# Tuning an antibody against a NIL domain-containing protein

The starting design is an antibody Fv modelled in complex with a NIL domain-containing protein, its heavy chain mainly against a helix and its light chain across neighboring strands. All structures and binding outcomes here are computed predictions, not measured results.

Target: MTKKRVHLTFTGKLTEEPILWQLSQTFDLVFNIRQADFTEGIGWIMAELEGEPQSLENGIEWLEARGVHVAPIEQDIVS

Starting design: VH: EVQLVESGGGLVQPGGSLRLSCAASGFTFSSNFMNWVRQAPGKGLEWVGQIQRKWTGYTTHYAESVKGRFTISRDDSKNSLYLQMNSLKTEDTAVYYCARTEGGYRADFYWGQGTTVTVSS VL: DIVMTQTPLSLSVTPGQPASISCKSSQSLLVGPILIYLNWVLQKPGQSPQRLIYEGSKRASGVPDRFSGSGSGTDFTLKISRVEAEDVGVYYCMQNLLLYTFGQGTKLEIK

Here is the predicted structure of the unmutated complex.
């Protein structure tokens, strides 16, 4: 089990879609929302995702393929 | 080696139509968002539009300057991106680049070499 | 549309001297506490554009550390600490929050 902190940004129609619910139905991931704010046309979430490393990687790829901006906080330190 | 090669540019009169193509190789085309960006002579870069991937229903978005006149399409079986340009104006004169990004509105553009479109009477 | 305005539009610099380019956006590019949707791109003569800076201040892979980005909100700056001959070209700021919009470009020349 690995934790990864991420900043997610949703623009346009994505702010009205149940993206996190869909993520949880598709991957075996636990998430804990730390902060969030959704206004007309722009939303963001800071969250911790927890799961097996492969599930985290697949979940992030899935989010990006949907057009969600994903900024892994801890990846900036490693790279 | 990743390559994006644009073609189909040329001279066309105002009000005319032209179709550009972009052939992709060296990466998984179907997993990428594809963009068109143009650069008018002596001017800066202008994003034209994007087509997303099958997973998102091939959603398209366009710059306001081209909405209703330009249509982006892709054929994943041919690793090809297309731009149909109708009702062309002299201000559409530019070098047109195709460019890939890995996700919606990422800034990780990989650019082709460009093809020149000239709209003039 | 988010409008991006660059100044200056042209810059002539003695080799080894610093250079600074300003970019202003018509609305904030800061989303949440930390994310900045501002990028810097260089187009060298005869080449396709290449990314220099993303997220306001992060250098893309292979970009020399003499390039630095700063700023937040609507005001951003690209600095080159010591200009070299290979740095000539046109520099663009670009936002990627709502679609994509480029600044007008700043042509950098060596004098």
């Amino acid at each position: 089990m690995t934790k990864k902190r991420v900043h997610l940004t949703f623009t346009g129609k994505l702010t009205e879609e149940p993206i996190l619910w869909q993520l949880s139905q598709t991957f075996d991931l636990v998430f804990n929302i730390r902060q969030a704010d959704f206004t007309e046309g722009i939303g963001w979430i800071m969250a911790e995702l927890e799961g097996e490393p492969q599930s985290l990687e697949n979940g992030i790829e899935w989010l990006e393929a949907r057009g969600v901006h994903v900024a892994p906080i801890e990846q900036d330190i490693v790279s | 080696e990743v390559q994006l090669v644009e073609s189909g540019g040329g001279l066309v009169q105002p009000g005319g139509s032209l179709r550009l193509s972009c052939a992709a190789s060296g990466f998984t085309f179907s997993s990428n968002f594809m963009n068109w960006v143009r650069q008018a002579p002596g001017k800066g870069l202008e994003w034209v539009g994007q087509i997303q991937r099958k997973w998102t229903g091939y959603t398209t978005h366009y710059a306001e300057s081209v909405k209703g006149r330009f249509t982006i399409s892709r054929d994943d079986s041919k690793n090809s991106l297309y731009l149909q340009m109708n009702s062309l104006k002299t201000e559409d004169t530019a070098v047109y680049y195709c460019a890939r990004t890995e996700g919606g509105y990422r800034a990780d553009f990989y650019w082709g070499q460009g093809t020149t479109v000239t709209v003039s009477s | 549309d988010i409008v991006m305005t660059q100044t200056p539009l042209s810059l002539s610099v003695t080799p080894g001297q610093p250079a600074s380019i300003s970019c202003k956006s018509s609305q904030s590019l800061l989303v949440g506490p930390i994310l900045i949707y501002l990028n810097w791109v260089l187009q060298k003569p005869g080449q396709s554009p290449q990314r220099l800076i993303y997220e306001g201040s992060k250098r893309a892979s292979g970009v020399p550390d003499r390039f630095s980005g700063s700023g937040s909100g609507t005001d951003f700056t690209l600095k080159i600490s010591r200009v070299e001959a290979e740095d000539v070209g046109v520099y663009y700021c670009m936002q990627n929050l709502l679609l994509y919009t480029f600044g007008q470009g700043t042509k950098l020349e060596i004098k």

Numbering is sequential along each chain. Heavy Trp55 and Thr56 rest on the target's helix at Ala65, and heavy Arg106 forms a salt bridge with target Glu64. The first light-chain loop covers target His7, Thr9, Trp44 and Met46 on the strands. This is our first working design, and a variant replaces the working design only if the calculation favors it.

## 1. Heavy R53I + light V31Q

Heavy Arg53 has no steady partner, while light Val31 makes a backbone hydrogen bond to target His7 and touches Thr9 and Trp44. What happens with isoleucine and glutamine in their places?

The calculation disfavors the pair. No reliable binding arrangement emerges, so neither swap can be singled out.

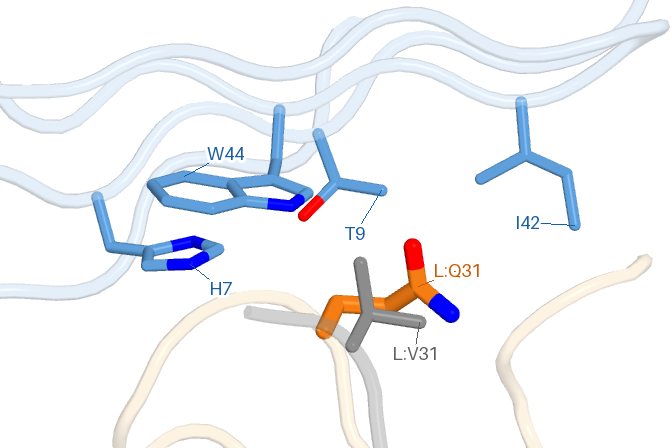
Light V31Q, with the old side chain gray, the new one orange, and target His7, Thr9, Ile42 and Trp44 blue. Each close-up shows one of several predicted models, with close polar atoms joined by dashes; the discussion ignores those that don't recur across predictions.

## 2. Light L97I

Light Leu97 grazes target Thr9, Thr11, Ile42 and His69. Does its isomer isoleucine make a difference?

This design is disfavored and cannot be placed with confidence. Branching nearer the backbone may disturb the loop, though no contacts confirm that.

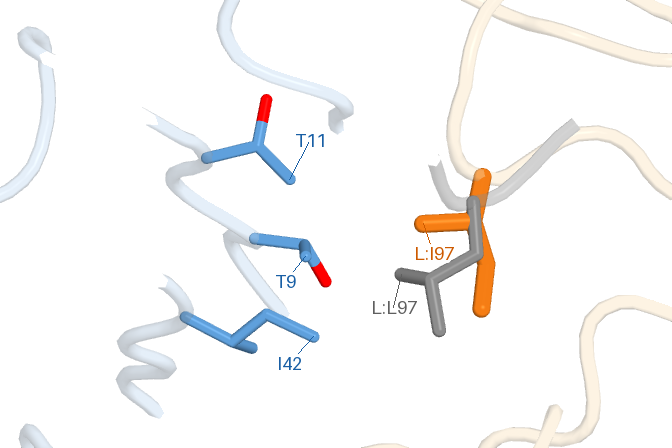
Light L97I beside target Thr9, Thr11 and Ile42.

## 3. Heavy R53L

What if heavy Arg53, which holds no lasting target contact, becomes leucine?

The calculation strongly favors it, making this the working design. Leu53 settles against target Ala65 and heavy Tyr105 gains target Val70, although heavy Arg106 loses its salt bridge. Leucine's nonpolar surface and shape probably suit alanine's methyl group better than a long, charged side chain does.

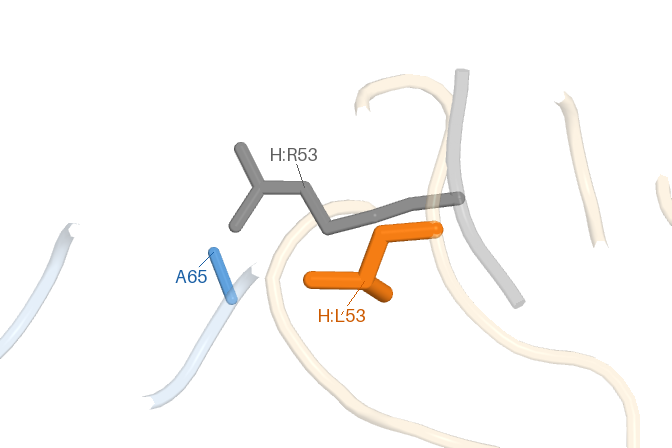
Heavy R53L beside target Ala65.

## 4. Light V31I + G32H

Light Val31 bonds to target His7 and leans on Trp44, while light Gly32 only brushes both. How do larger residues fare?

They are disfavored. Ile31 still meets target Trp44, and His32 takes over the backbone bond, touches Trp44 and hydrogen-bonds to target Gln35. But light Pro33 loses Trp44 and heavy Tyr105 loses target Val70, suggesting that the new contacts cost some of the existing fit.

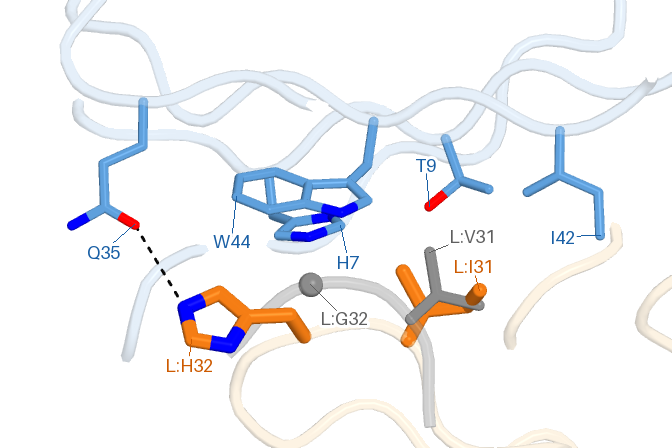
Light V31I + G32H with target His7, Thr9, Gln35, Ile42 and Trp44.

## 5. Light L98N

Light Leu98 lies against target Thr11 and Ile42. What does asparagine, similar in size but polar, do here?

The swap is heavily disfavored. Asn98 keeps no steady contact, probably because an amide prefers water to the nonpolar patch that leucine covers.

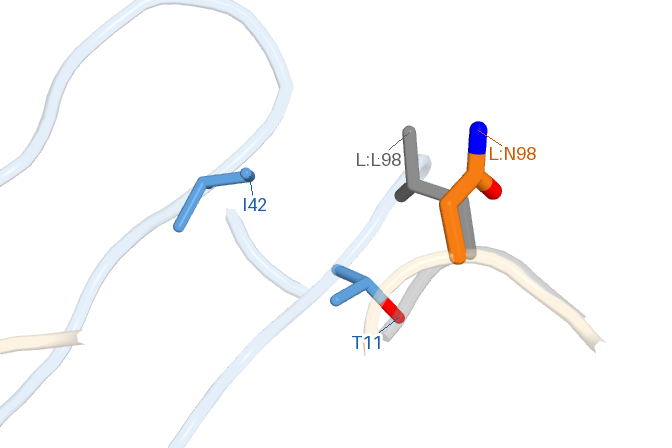
Light L98N beside target Thr11 and Ile42.

## 6. Light V31Q + G32W

Light Val31 engages target His7 and Trp44, and light Gly32 skims them. What comes of glutamine and tryptophan?

The calculation strongly disfavors them and finds no dependable placement. Crowding or lost nonpolar contact could be responsible.

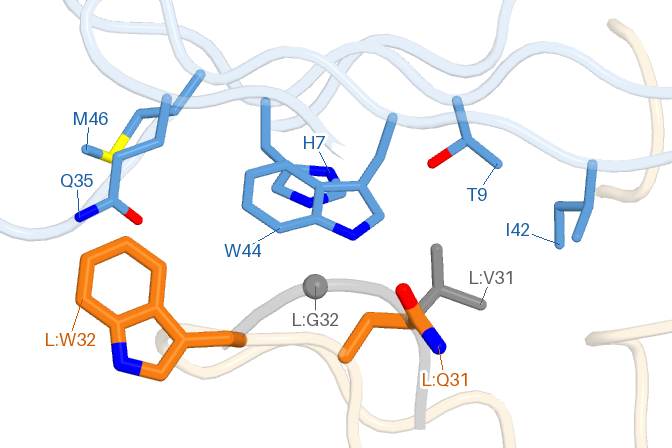
Light V31Q + G32W with target His7, Thr9, Gln35, Ile42, Trp44 and Met46.

## 7. Heavy G104Q + light G32Y

Heavy Gly104 just reaches target His69, as light Gly32 does target His7 and Trp44. What if both gain side chains?

The result is strongly disfavored, and its position on the target is uncertain. Either glycine may occupy a spot that poorly accommodates so large a replacement.

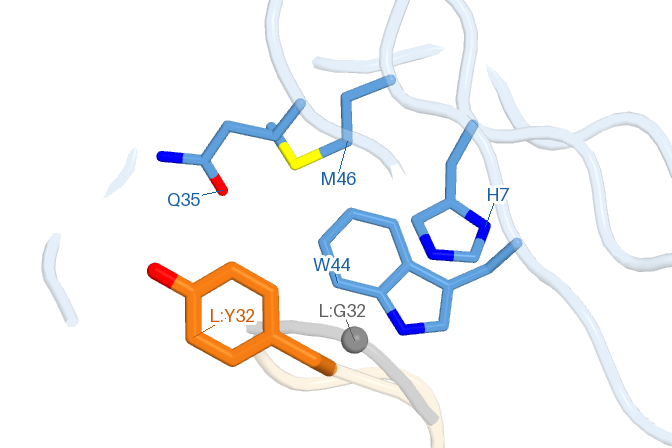
Light G32Y with target His7, Gln35, Trp44 and Met46.

## 8. Light G32F + L97R

Light Gly32 grazes target His7 and Trp44, and light Leu97 now rests on target Ile42. How do phenylalanine and arginine compare?

They are disfavored by a wide margin, with no trustworthy model of the complex. A charge beside nonpolar Ile42 may be costly, but the added ring could also contribute.

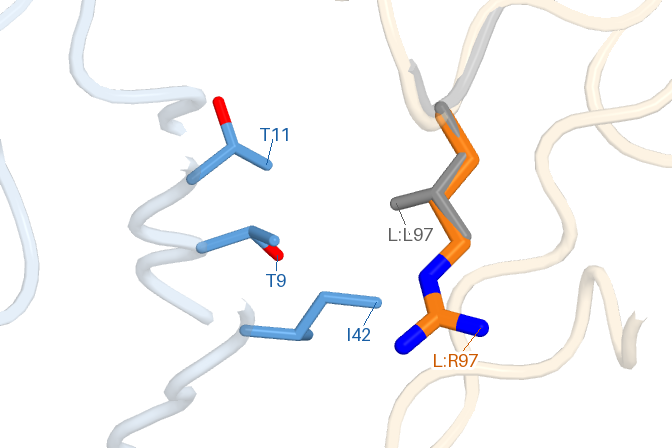
Light L97R, with the variant laid onto the earlier design's pose, near target Thr9, Thr11 and Ile42.

## 9. Heavy W55Y + light G32H

Heavy Trp55 covers target Trp62 and Ala65, while light Gly32 brushes target His7 and Trp44. What follows from shrinking one and enlarging the other?

The calculation disfavors the combination. Tyr55 keeps both helix contacts. His32 takes the His7 backbone bond from light Val31 and meets Trp44, which light Pro33 loses. The resemblance to design 4 suggests, without proving, that histidine is the burden.

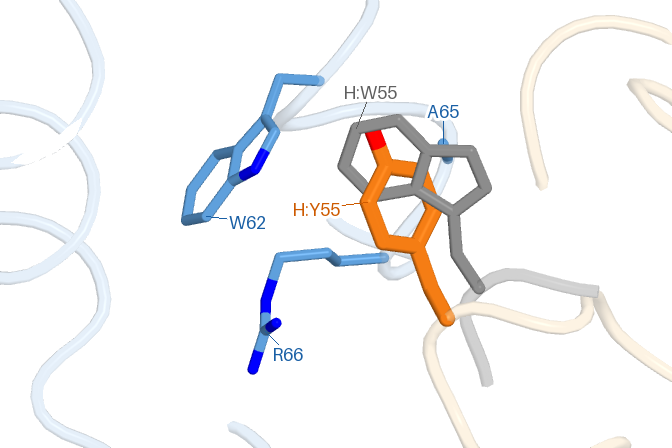
Heavy W55Y beside target Trp62, Ala65 and Arg66.

## 10. Heavy F33S + T56I

Heavy Phe33 sits on target Gly67, and heavy Thr56 on target Arg66. Do serine and isoleucine suit these spots?

This design is disfavored. Ser33 has no stable partner and Ile56 scarcely reaches Arg66, so looser packing at either position may explain it.

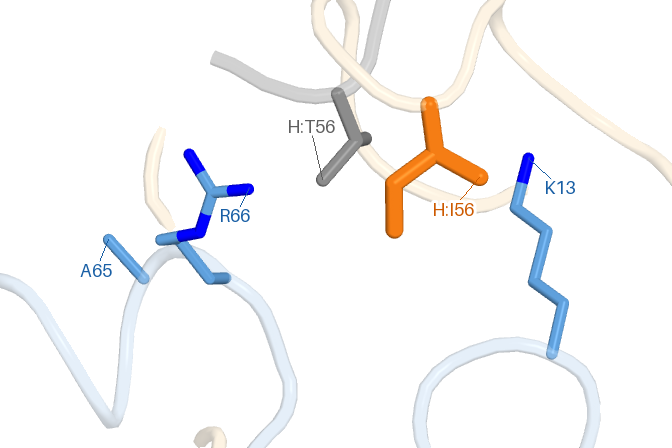
Heavy T56I with target Lys13, Ala65 and Arg66.

## 11. Heavy F33Q + light V31Y

Heavy Phe33 contacts target Gly67, and light Val31 holds target His7 and Trp44. What if the first loses a ring and the second gains one?

The calculation strongly disfavors the exchange. Without a credible bound arrangement, contacts cannot tell us why.

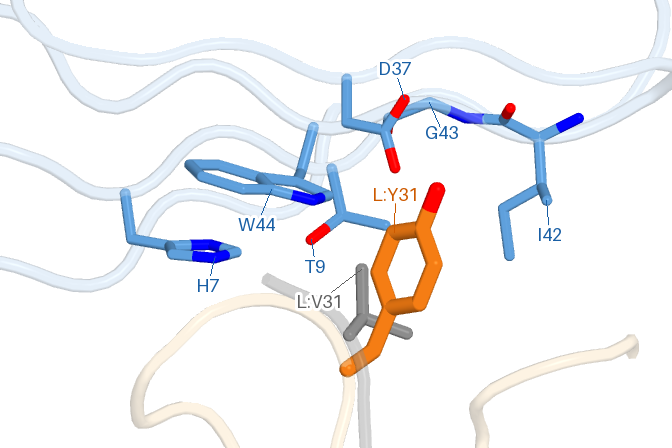
Light V31Y with target His7, Thr9, Asp37, Ile42, Gly43 and Trp44.

## 12. Heavy W55V + G103Y

Heavy Trp55 lies on target Trp62 and Ala65, while heavy Gly103 hardly meets target Glu64. What does shifting bulk between these loops do?

The pair is favored, and both swaps enter the working design. Val55 gives up Trp62 but keeps Ala65, and Tyr103 presses against Glu64. That new packing may outweigh the loss, though neither swap is tested alone.

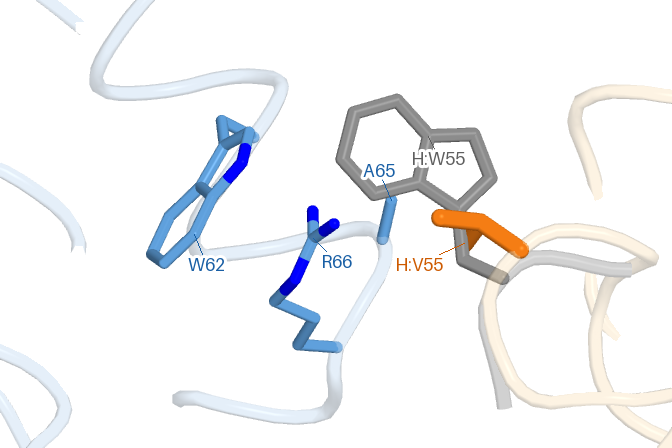
Heavy W55V beside target Trp62, Ala65 and Arg66.

## 13. Heavy Y105Q + light G32F

Heavy Tyr105 now spans target Val70, Ala71 and Pro72, and light Gly32 skims target His7 and Trp44. How do glutamine and phenylalanine fare?

The calculation disfavors them. Gln105 only grazes target Glu64 and Val70, probably a poor substitute for a ring on this nonpolar stretch. Phe32 meets Trp44 and bonds to His7 through its backbone, but light Pro33 and Val31 lose those respective contacts.

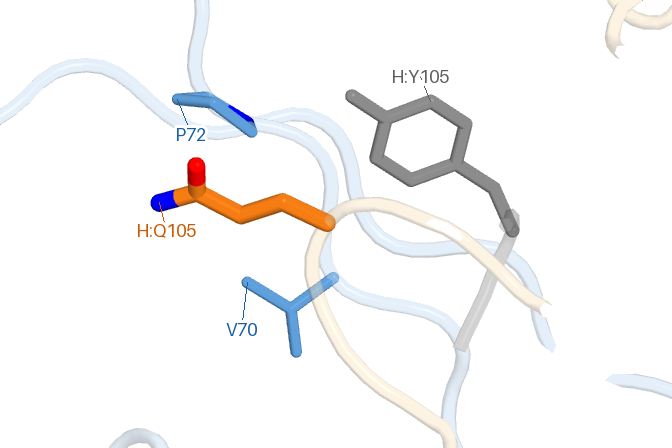
Heavy Y105Q, with the old binder laid onto the new pose, near target Val70 and Pro72.

## 14. Heavy Y103P + G104S

Heavy Tyr103 rests on target Glu64, and heavy Gly104 brushes target His69. What happens with proline and serine?

Favored by the calculation, this becomes the working design. Pro103 keeps the Glu64 contact, which Ser104 faintly shares. Light Ile34 gains target His7, while heavy Phe33 leaves target Gly67. Both swaps restrict backbone freedom, so together they may hold the loop nearer its bound shape.

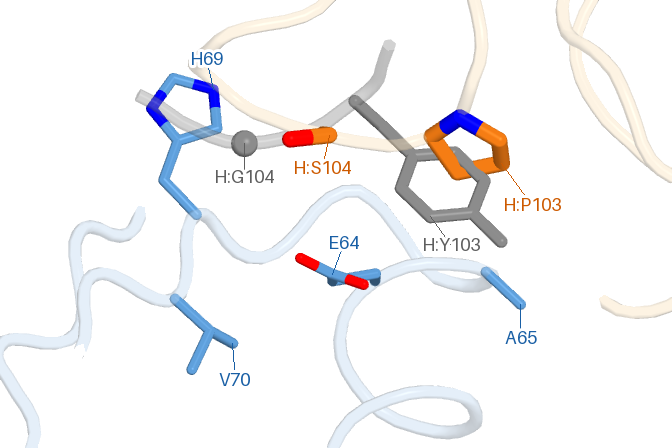
Heavy Y103P + G104S with target Glu64, Ala65, His69 and Val70.

## 15. Light V31Y + G32F

Light Val31 bonds to target His7 and touches Ile42 and Trp44, while light Gly32 grazes His7 and Trp44. What do adjacent aromatic rings bring?

The design is disfavored. Tyr31 covers target Thr9, Ile42 and Trp44, and Phe32 meets target Trp44 and Met46, yet neither bonds to His7. Light Pro33, Ile34 and Tyr37 each lose packing, suggesting that the rings displace their own loop.

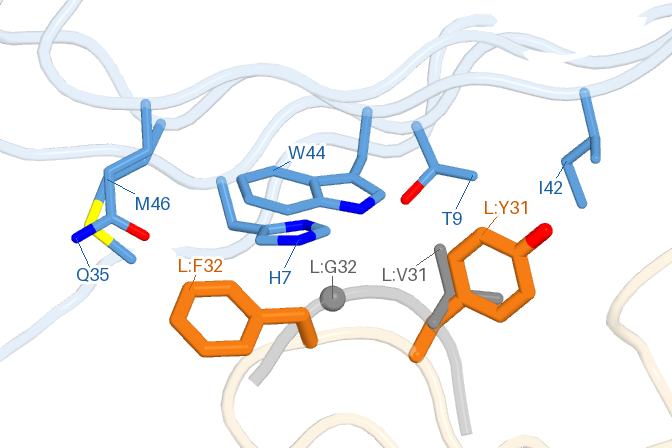
Light V31Y + G32F with target His7, Thr9, Gln35, Ile42, Trp44 and Met46.

## 16. Heavy P103W

Heavy Pro103 sits against target Glu64. How does tryptophan compare?

The calculation disfavors it. Trp103 finds no steady partner and light Ile34 loses target His7, although heavy Phe33 gains target Ala65 and Gly67. Since tyrosine can reach Glu64 from here, the cause may be tryptophan's particular shape or the loss of proline's stiffness.

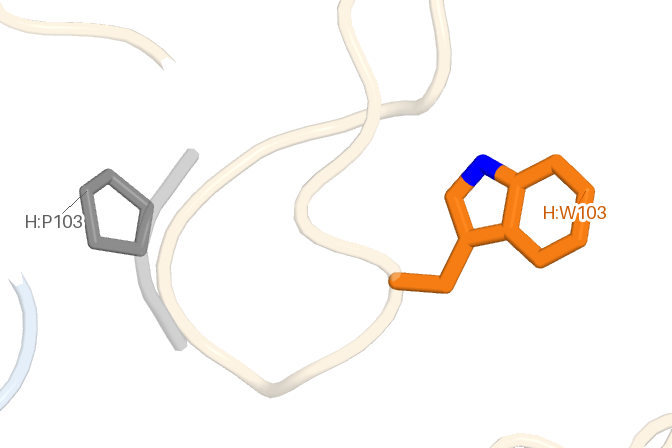
Heavy P103W, with the old binder laid onto the new pose and no target residue close enough to draw.

## 17. Light L35T + N96H

Light Leu35 lies against target His7 and Ala71, and light Asn96 just reaches target His69. What do threonine and histidine change?

The pair is strongly disfavored. Thr35 touches and hydrogen-bonds to His7 but loses Ala71, while light His96 remains marginal. Target His69 loses both its packing with heavy Tyr105 and its hydrogen bond with light Tyr37, and light Ile34 leaves His7. The new bond apparently cannot repay these losses, whichever swap causes them.

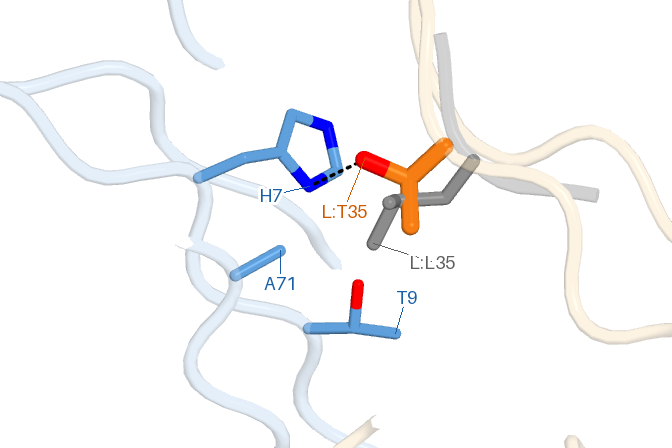
Light L35T beside target His7, Thr9 and Ala71.

## What this target wants

Design 14 ranks best overall and is strongly favored over the start. It carries heavy R53L + W55V + G103P + G104S with an unchanged light chain, and its interface is confidently predicted.

Final design: VH: EVQLVESGGGLVQPGGSLRLSCAASGFTFSSNFMNWVRQAPGKGLEWVGQIQLKVTGYTTHYAESVKGRFTISRDDSKNSLYLQMNSLKTEDTAVYYCARTEPSYRADFYWGQGTTVTVSS VL: DIVMTQTPLSLSVTPGQPASISCKSSQSLLVGPILIYLNWVLQKPGQSPQRLIYEGSKRASGVPDRFSGSGSGTDFTLKISRVEAEDVGVYYCMQNLLLYTFGQGTKLEIK

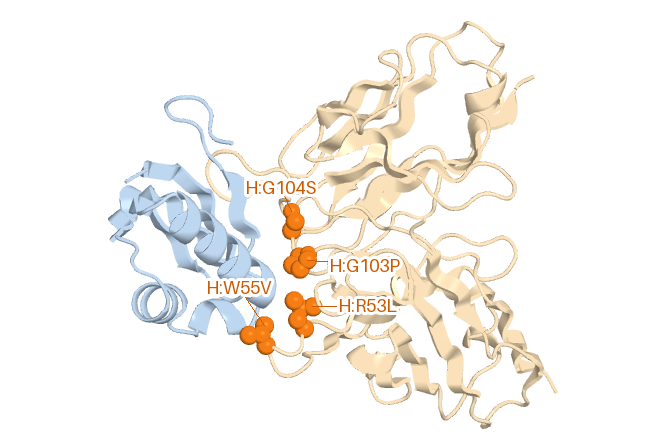
The whole final complex, with the target pale blue, the binder pale orange, and side chains that differ from the start as orange spheres.

Along the target's helix, the predictions favor compact, mostly nonpolar side chains: heavy Leu53 and Val55 on target Ala65, heavy Val55 and Thr56 on target Arg66, and heavy Pro103 on target Glu64. Only Leu53 has its benefit isolated by a single swap. Nearby, they favor keeping the ring of heavy Tyr105 over target His69, Val70 and Ala71.

On the strands, they favor light Val31 with its backbone bond to target His7, glycine at light position 32, and light Pro33 on target Trp44 and Met46. Light Ile34 and Leu35 add nonpolar cover at His7, light Leu97 and Leu98 do so at target Ile42, and light Tyr37 hydrogen-bonds to target Thr9 and His69.

The predictions argue against polar replacements for these light-chain leucines, tryptophan at heavy position 103, and extra bulk at light positions 31 and 32, though most of that evidence comes from paired swaps. Weigh each new contact against the contacts its neighbors lose.